# Mutating a minibinder against a Pseudomonadota cupin

The target was a Cupin type-2 domain-containing protein from Pseudomonadota.

Target sequence: MTATTGNLLRDVPVHASAEIFADLMEWQAAGRVRIERIVSNGQASAPGFWYDSTDDEWVLVISGSAAVEVDDGTTHTLGAGDWLHLPAHCRHRVARTDAAQPTIWLAIHVSPAAT

Starting minibinder: DRTLEEKRRSFEEAVASLEAIFDRYAVDEESAEALYFAMGVALIVQARLLFGPGDLVFDPSRYPVTREDYEAFLDERRAAAQ

Computed backbone of the complex, before any changes:
């Protein structure tokens, strides 16, 4: 096994028309566990769009800022160091991401075992 | 700007949230190892972002590479929070 290295704050795409998702680590066990970097450049979910996933997601804002709206009517405002747990089937959407700088997120996705 | 108490609460709630994910999904040894590693990464990164030099003595380069390392990390943080 060869050591590898990287930097979550380096090679941050700017001016992308959509959010950029990159898997950092993945394990296949009974279900799948995945660590992902997300980069947003002012993007938000399209009107009427809601995520509804079979995965639990735990997300942390590393830099920038965002607002995540949950289908129960709450909105969570997140800056660096703030986290949000989105359980499986918790409908949510990105209401806003920072317009002045990239928002960098670290996400853990946990999939259930195949049925 | 958050107070130290708000930061500590956010961290303890993050621990609890990730433990709930662990309890739900760690159904075999391989799943448990993957989840411990992912949770450790998340908590170390969050602690680094949340706590400044005067808030906590913390060395992220040492945490965590095994289940034992992760459990030791959590025990240390819980003891400091009490």
């Amino acid at each position: 096994m060869t050591a590898t290295t990287g930097n979550l704050l380096r090679d941050v795409p700017v001016h992308a028309s959509a959010e950029i998702f990159a898997d950092l680590m993945e394990w296949q066990a009974a279900g799948r566990v995945r660590i992902e970097r997300i980069v947003s450049n002012g993007q938000a979910s399209a009107p009427g769009f809601w995520y509804d996933s079979t995965d639990d997601e735990w997300v942390l804002v590393i830099s920038g800022s965002a607002a995540v709206e949950v289908d129960d009517g709450t909105t969570h405002t997140l800056g660096a160091g703030d986290w949000l747990h989105l359980p499986a089937h918790c409908r949510h959407r990105v209401a806003r991401t920072d317009a002045a700088q990239p928002t960098i997120w670290l996400a853990i996705h946990v999939s259930p075992a195949a049925t | 700007d958050r107070t130290l108490e708000e930061k500590r609460r956010s961290f303890e709630e993050a621990v609890a949230s990730l433990e709930a994910i662990f309890d739900r999904y760690a159904v075999d040894e391989e799943s448990a190892e993957a989840l411990y590693f992912a949770m450790g990464v998340a908590l170390i990164v969050q602690a680094r972002l949340l706590f400044g030099p005067g808030d906590l003595v913390f060395d992220p380069s040492r945490y965590p590479v095994t289940r034992e390392d992760y459990e030791a990390f959590l025990d240390e943080r819980r003891a400091a929070a009490q």

All structures were computed, and every verdict on binding came from a prediction about the interface, with nothing measured.

## Trial 1: L35Q and L49K

With L35->Q and L49->K, both in the binder's second helix, predicted affinity fell far below that of the starting design, the first incumbent. L35 had rested on the target's V33 and V110, and L49 on its L60, I62 and G81. The variant could not be placed reliably, so its contacts were unknown. Putting an amide and a charge against these nonpolar patches was probably costly, though the blame could not be divided.

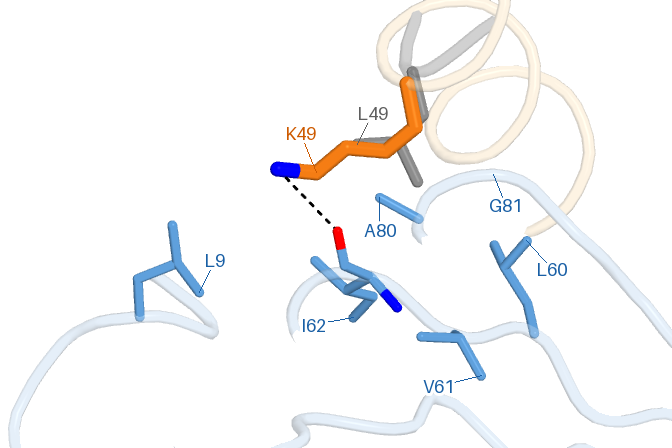
L49->K near target L60, I62 and G81, with the old side chain gray, the new one orange and target residues blue. Dashes in these pictures mark polar contacts in a single prediction; the description keeps to bonds found in a majority of the models.

## Trial 2: S31A, Q46L and R67E

S31->A, Q46->L and R67->E together left predicted binding about level, and the incumbent stayed. In helix 2, S31 had hydrogen-bonded to the backbone of target A30, whereas alanine only grazed A29 and A30. Q46 had touched target L60 and hydrogen-bonded to the G81 backbone; leucine gave up that bond but lay against L60, G81 and W83. Position 67, in helix 3, had no lasting contact either way. Binder S17 also lost its hydrogen bond to target W58. Added nonpolar contact may have offset the missing bonds.

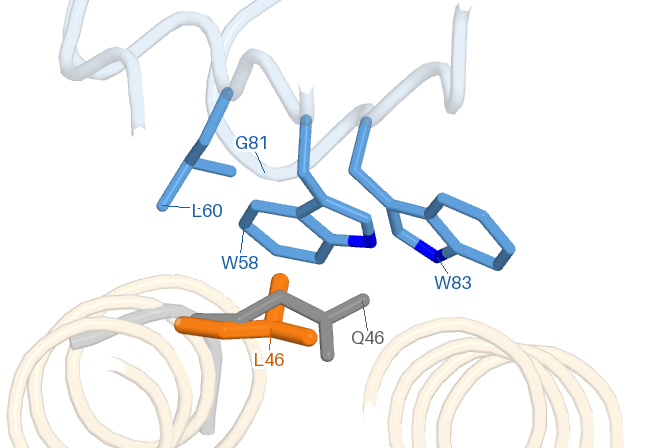
Q46->L with target W58, L60, G81 and W83.

## Trial 3: A14E and L49Q

A14->E combined with L49->Q came out far behind in the prediction. A14, in helix 1, had sat against target W83, and no trustworthy binding mode emerged for the variant. A carboxylate against that ring could have been unfavorable, as could an amide against the target's L60 and I62.

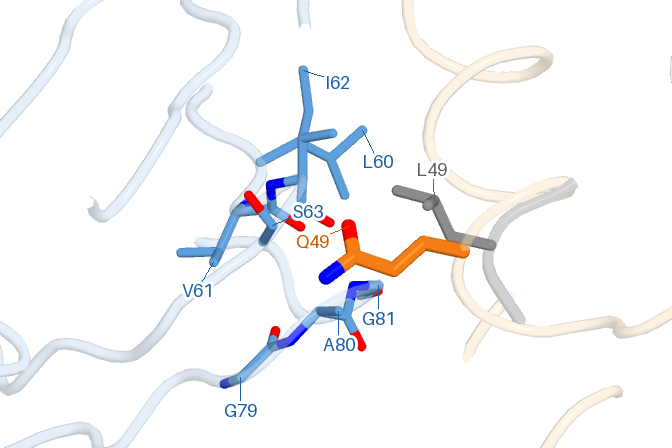
L49->Q laid onto the earlier design's pose, near target L60, I62 and G81.

## Trial 4: A14T and A42E

The variant carrying A14->T and A42->E was predicted to bind much worse. Both alanines had faced target tryptophans, A14 meeting W83 and A42, in helix 2, meeting W58. The model gave no dependable replacement contacts. Threonine adds a branch close to the backbone and glutamate adds length and charge, so either might have disturbed a close fit.

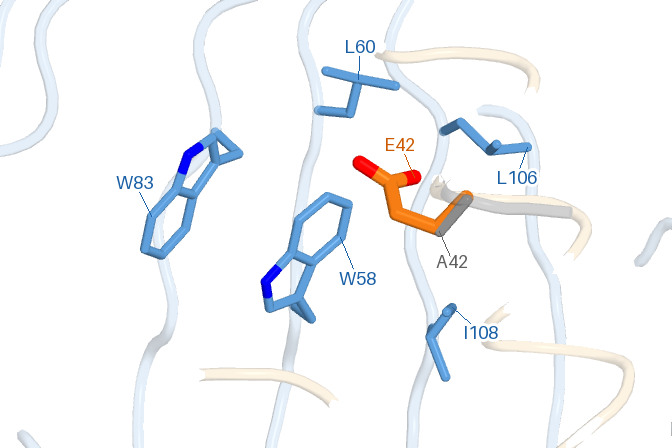
A42->E laid onto the earlier design's pose, near target W58, L60 and I108.

## Trial 5: A14W

A14->W alone sent predicted affinity sharply down. The alanine's contact with target W83 gave way to a complex too uncertain to interpret. Tryptophan is largely nonpolar, so size was the likelier problem. Helix 1 seemed to pass too close to W83 to leave room for it, which also fitted the failed variants containing glutamate or threonine here.

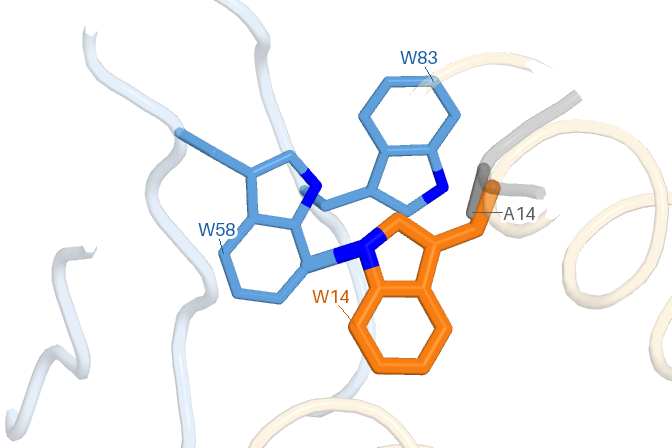
A14->W beside target W58 and W83.

## Trial 6: L18I

L18->I, in helix 1, came out behind the incumbent in the prediction. Both side chains touched target W58, but their surroundings shifted. Binder S17 lost its hydrogen bond to target H85, I21 lost target V110, and V41 lost target I35. In exchange, binder M39 reached I108 and Q46 reached W83. Isoleucine branches nearer the backbone than leucine, and that change of shape may have reseated the helices less favorably.

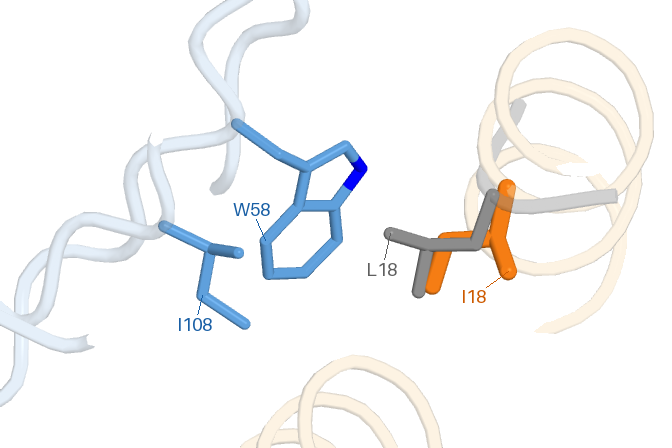
L18->I with target W58 and I108.

## Trial 7: A34V and F37H

Predicted affinity fell with A34->V and F37->H, both in helix 2. Valine kept the alanine's contacts with target W27 and V33. F37 had covered target M25 and W27, but histidine merely brushed W27. Binder A38 also lost target I35, while E30 picked up A29. The smaller, more polar ring looked the likelier cause, although crowding by valine could not be excluded.

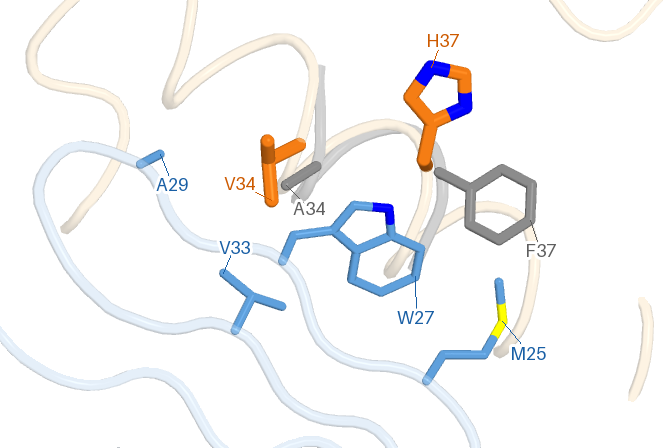
A34->V and F37->H with target M25, W27, A29 and V33.

## Trial 8: V45P

V45->P was predicted to bind far worse. The valine had nestled against target L60 and L106, while proline made only glancing contact with L60 and I62. Binder L49 lost L60 too, and S17 lost its hydrogen bond to target W58. Proline cannot donate a helical backbone hydrogen bond, so it probably distorted helix 2 and loosened the next turn.

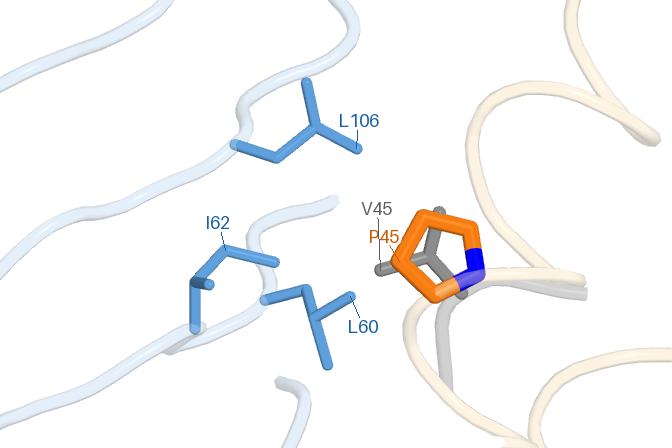
V45->P with target L60, I62 and L106.

## Trial 9: P60E

P60->E came out ahead in the prediction and became the incumbent. Neither residue at this binder loop position touched the target consistently, so contacts did not explain the gain. Removing proline may have freed the backbone, but that was only a guess.

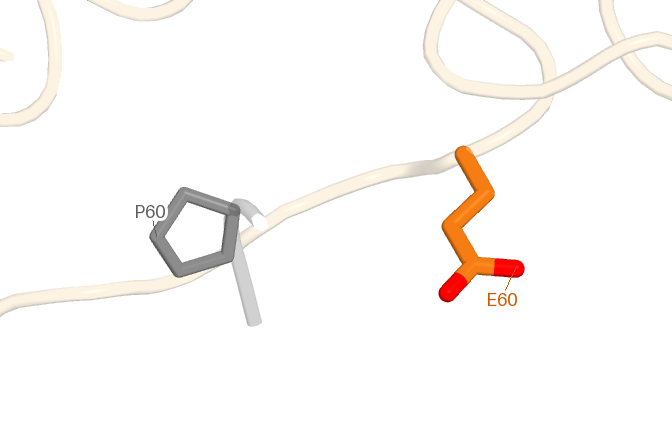
P60->E, with the old binder laid onto the new pose and no target residue close enough to draw.

## Trial 10: V45T and Q46L

Adding V45->T and Q46->L made little difference to predicted affinity, and neither was kept. Threonine, shaped much like valine, preserved the contacts with target L60 and L106. Leucine again traded the hydrogen bond to the target's G81 backbone for contact with G81 and W83, while holding L60. That exchange appeared roughly even.

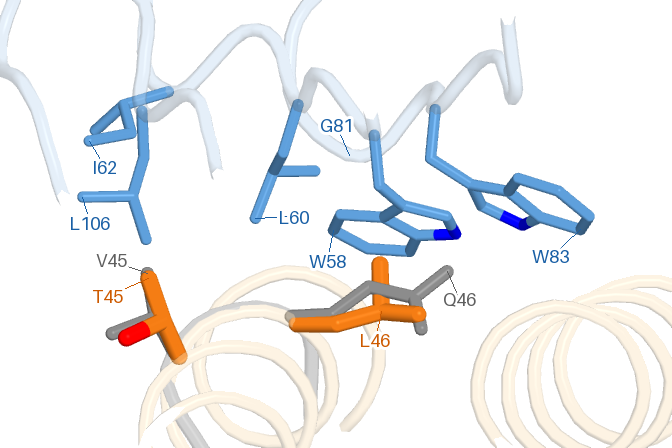
Q46->L and V45->T with target L60, G81, W83 and L106.

## Trial 11: V27D, Q46L and L49A

V27->D, Q46->L and L49->A together fell far behind in the prediction. Binder V27, in a loop, had only skimmed target A30, and aspartate made no persistent contact. L46 met target L60, G81 and W83 as before. Alanine at 49 lost target L60 and I62 and scarcely reached G81.

New contacts elsewhere did not compensate: binder F37 reached target I35, and binder F58 touched L24 and formed a backbone hydrogen bond with G6. Since Q46->L had been tolerated, the space vacated by L49 was the leading suspect, though the aspartate may have contributed.

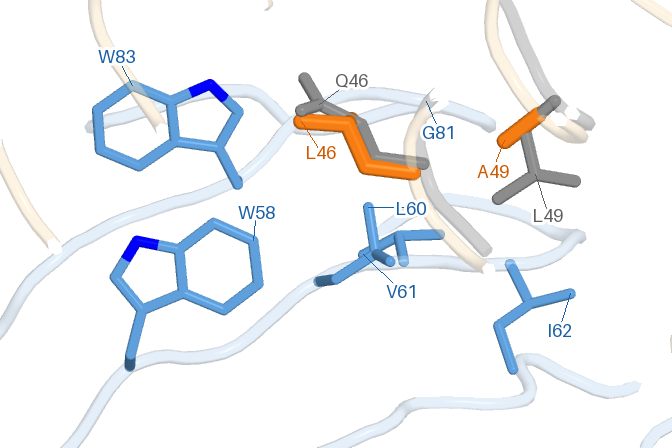
Q46->L and L49->A with target L60, I62, G81 and W83.

## Trial 12: L18W and D28G

Predicted affinity dropped steeply with L18->W and D28->G. Tryptophan kept the leucine's contact with target W58 and extended to I108, while glycine in the binder loop lost a faint contact with target A30. Binder S17 gained packing against target H85, but A38 lost I35. The bulky ring may have wedged the surfaces apart, or glycine may have slackened the loop. Together with trial 6, this suggested that position 18 was sensitive to shape.

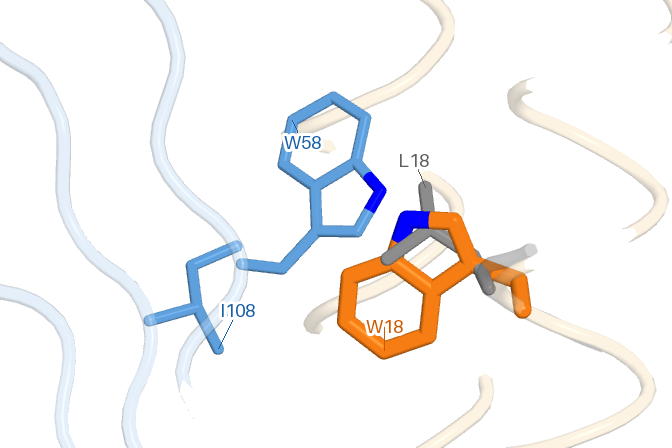
L18->W with target W58 and I108.

## Trial 13: A42K and L49V

The pair A42->K and L49->V was predicted to bind much worse, and no credible complex emerged. Like glutamate earlier, lysine put a long, charged chain where alanine had fitted against target W58. Valine stayed nonpolar but may have been too short to span target L60, I62 and G81. Neither effect was isolated.

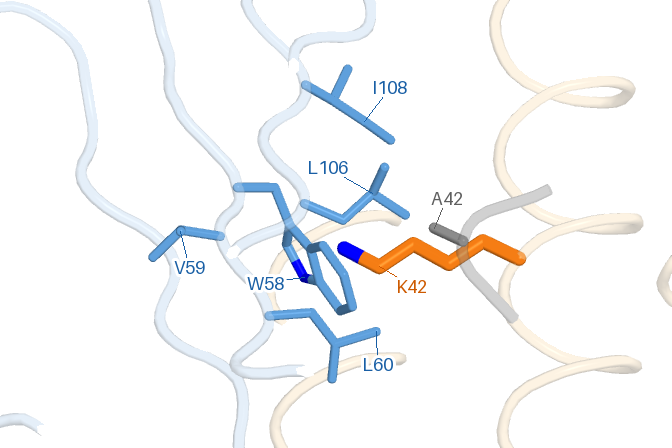
A42->K laid onto the earlier design's pose, near target W58, L60 and I108.

## Trial 14: V45T

On its own, V45->T finished about level with the incumbent in the prediction and was not retained. Threonine touched target L60 and L106 just as valine had. The site apparently accepted a hydroxyl when the compact shape and the helix were preserved.

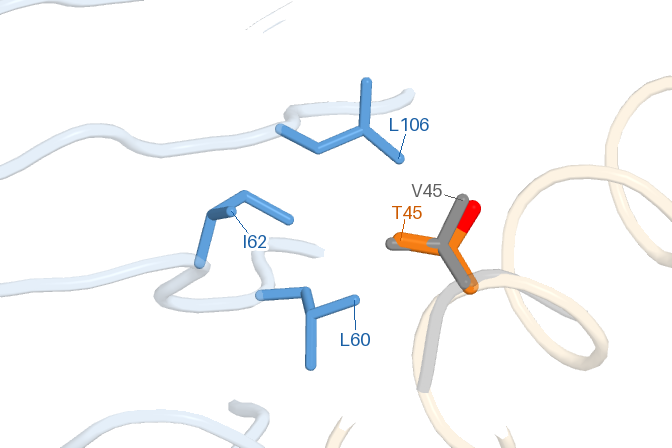
V45->T with target L60, I62 and L106.

## Trial 15: Q46L and P53L

Predicted affinity rose with Q46->L and P53->L, and this variant became the incumbent. L46 made its familiar contacts with target L60, G81 and W83 in place of the glutamine's hydrogen bond. Position 53, in the loop after helix 2, had no regular target contact before or after.

Further along, binder L56 met target L9, and binder F58 touched M25 and formed a backbone hydrogen bond with G6, while binder L50 lost G81. Removing the proline may have let this stretch settle against the target's N-terminal segment. However, P53->L was never tested alone, and the G6 bond had also appeared in trial 11.

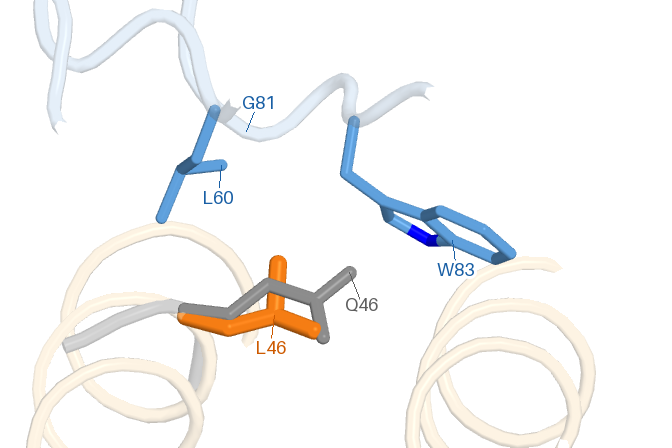
Q46->L with target L60, G81 and W83.

## Trial 16: V45T, L56F and A72R

With V45->T, L56->F and A72->R, the design came out ahead in the prediction, and all three were kept. T45 retained target L60, I62 and L106 but lost the incumbent valine's contact with L8. In the binder loop, L56 had touched only target L9; phenylalanine added I62 and a backbone hydrogen bond with L8. Binder F58 also gained target L24. Position 72, in helix 3, formed no stable contact either way.

The larger ring at 56 plausibly anchored the loop, especially as V45->T had been neutral earlier, but no variant isolated it.

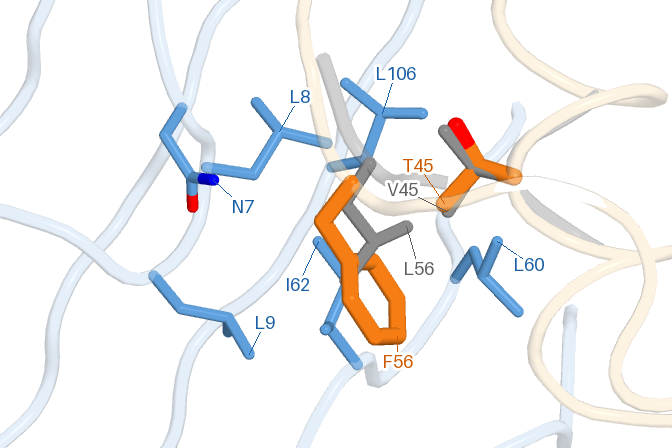
V45->T and L56->F with target L8, L9, L60, I62 and L106.

## The final design and what the target wants

The best design came from trial 16 and carried V45->T, Q46->L, P53->L, L56->F, P60->E and A72->R. It was predicted to bind far better than the start, with a confidently modelled interface.

Final sequence: DRTLEEKRRSFEEAVASLEAIFDRYAVDEESAEALYFAMGVALITLARLLFGLGDFVFDESRYPVTREDYERFLDERRAAAQ

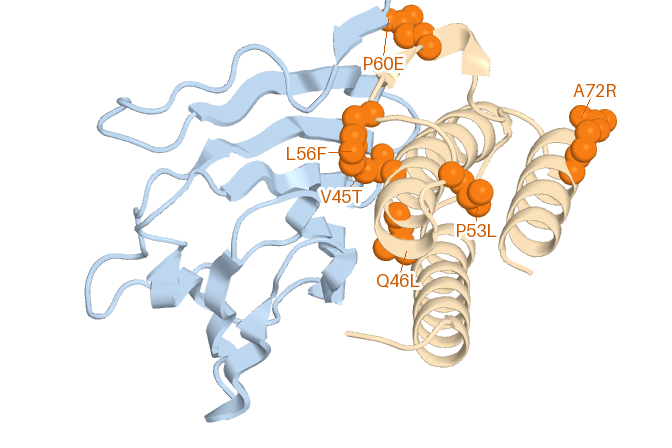
The final complex, with the target pale blue, the binder pale orange and side chains that differ from the start as orange spheres.

The predictions favored a close, mostly nonpolar fit against the target's strands. That meant small alanines at binder positions 14 and 42, facing target W83 and W58, and leucine at 18, also against W58. Binder L35 covered target V33 and V110, F37 covered M25 and W27, and L49 covered L60, I62 and G81, though these positions and 42 were only changed in combinations. Position 45 accepted valine or threonine, and 46 glutamine or leucine.

Polar contacts that were never directly tested persisted too: salt bridges from binder R2 to target D82 and from R24 to D56, and a hydrogen bond from binder Y25 to D56. The best-ranked model also paired the backbones of binder F56, F58 and E60 with target L8, G6 and T4, with both phenylalanines on nonpolar neighbors.

The predictions argued against bulk at 14, reshaping 18, proline within helix 2, shortening 49, and charged or polar replacements on the nonpolar face, apart from the tolerated threonine at 45.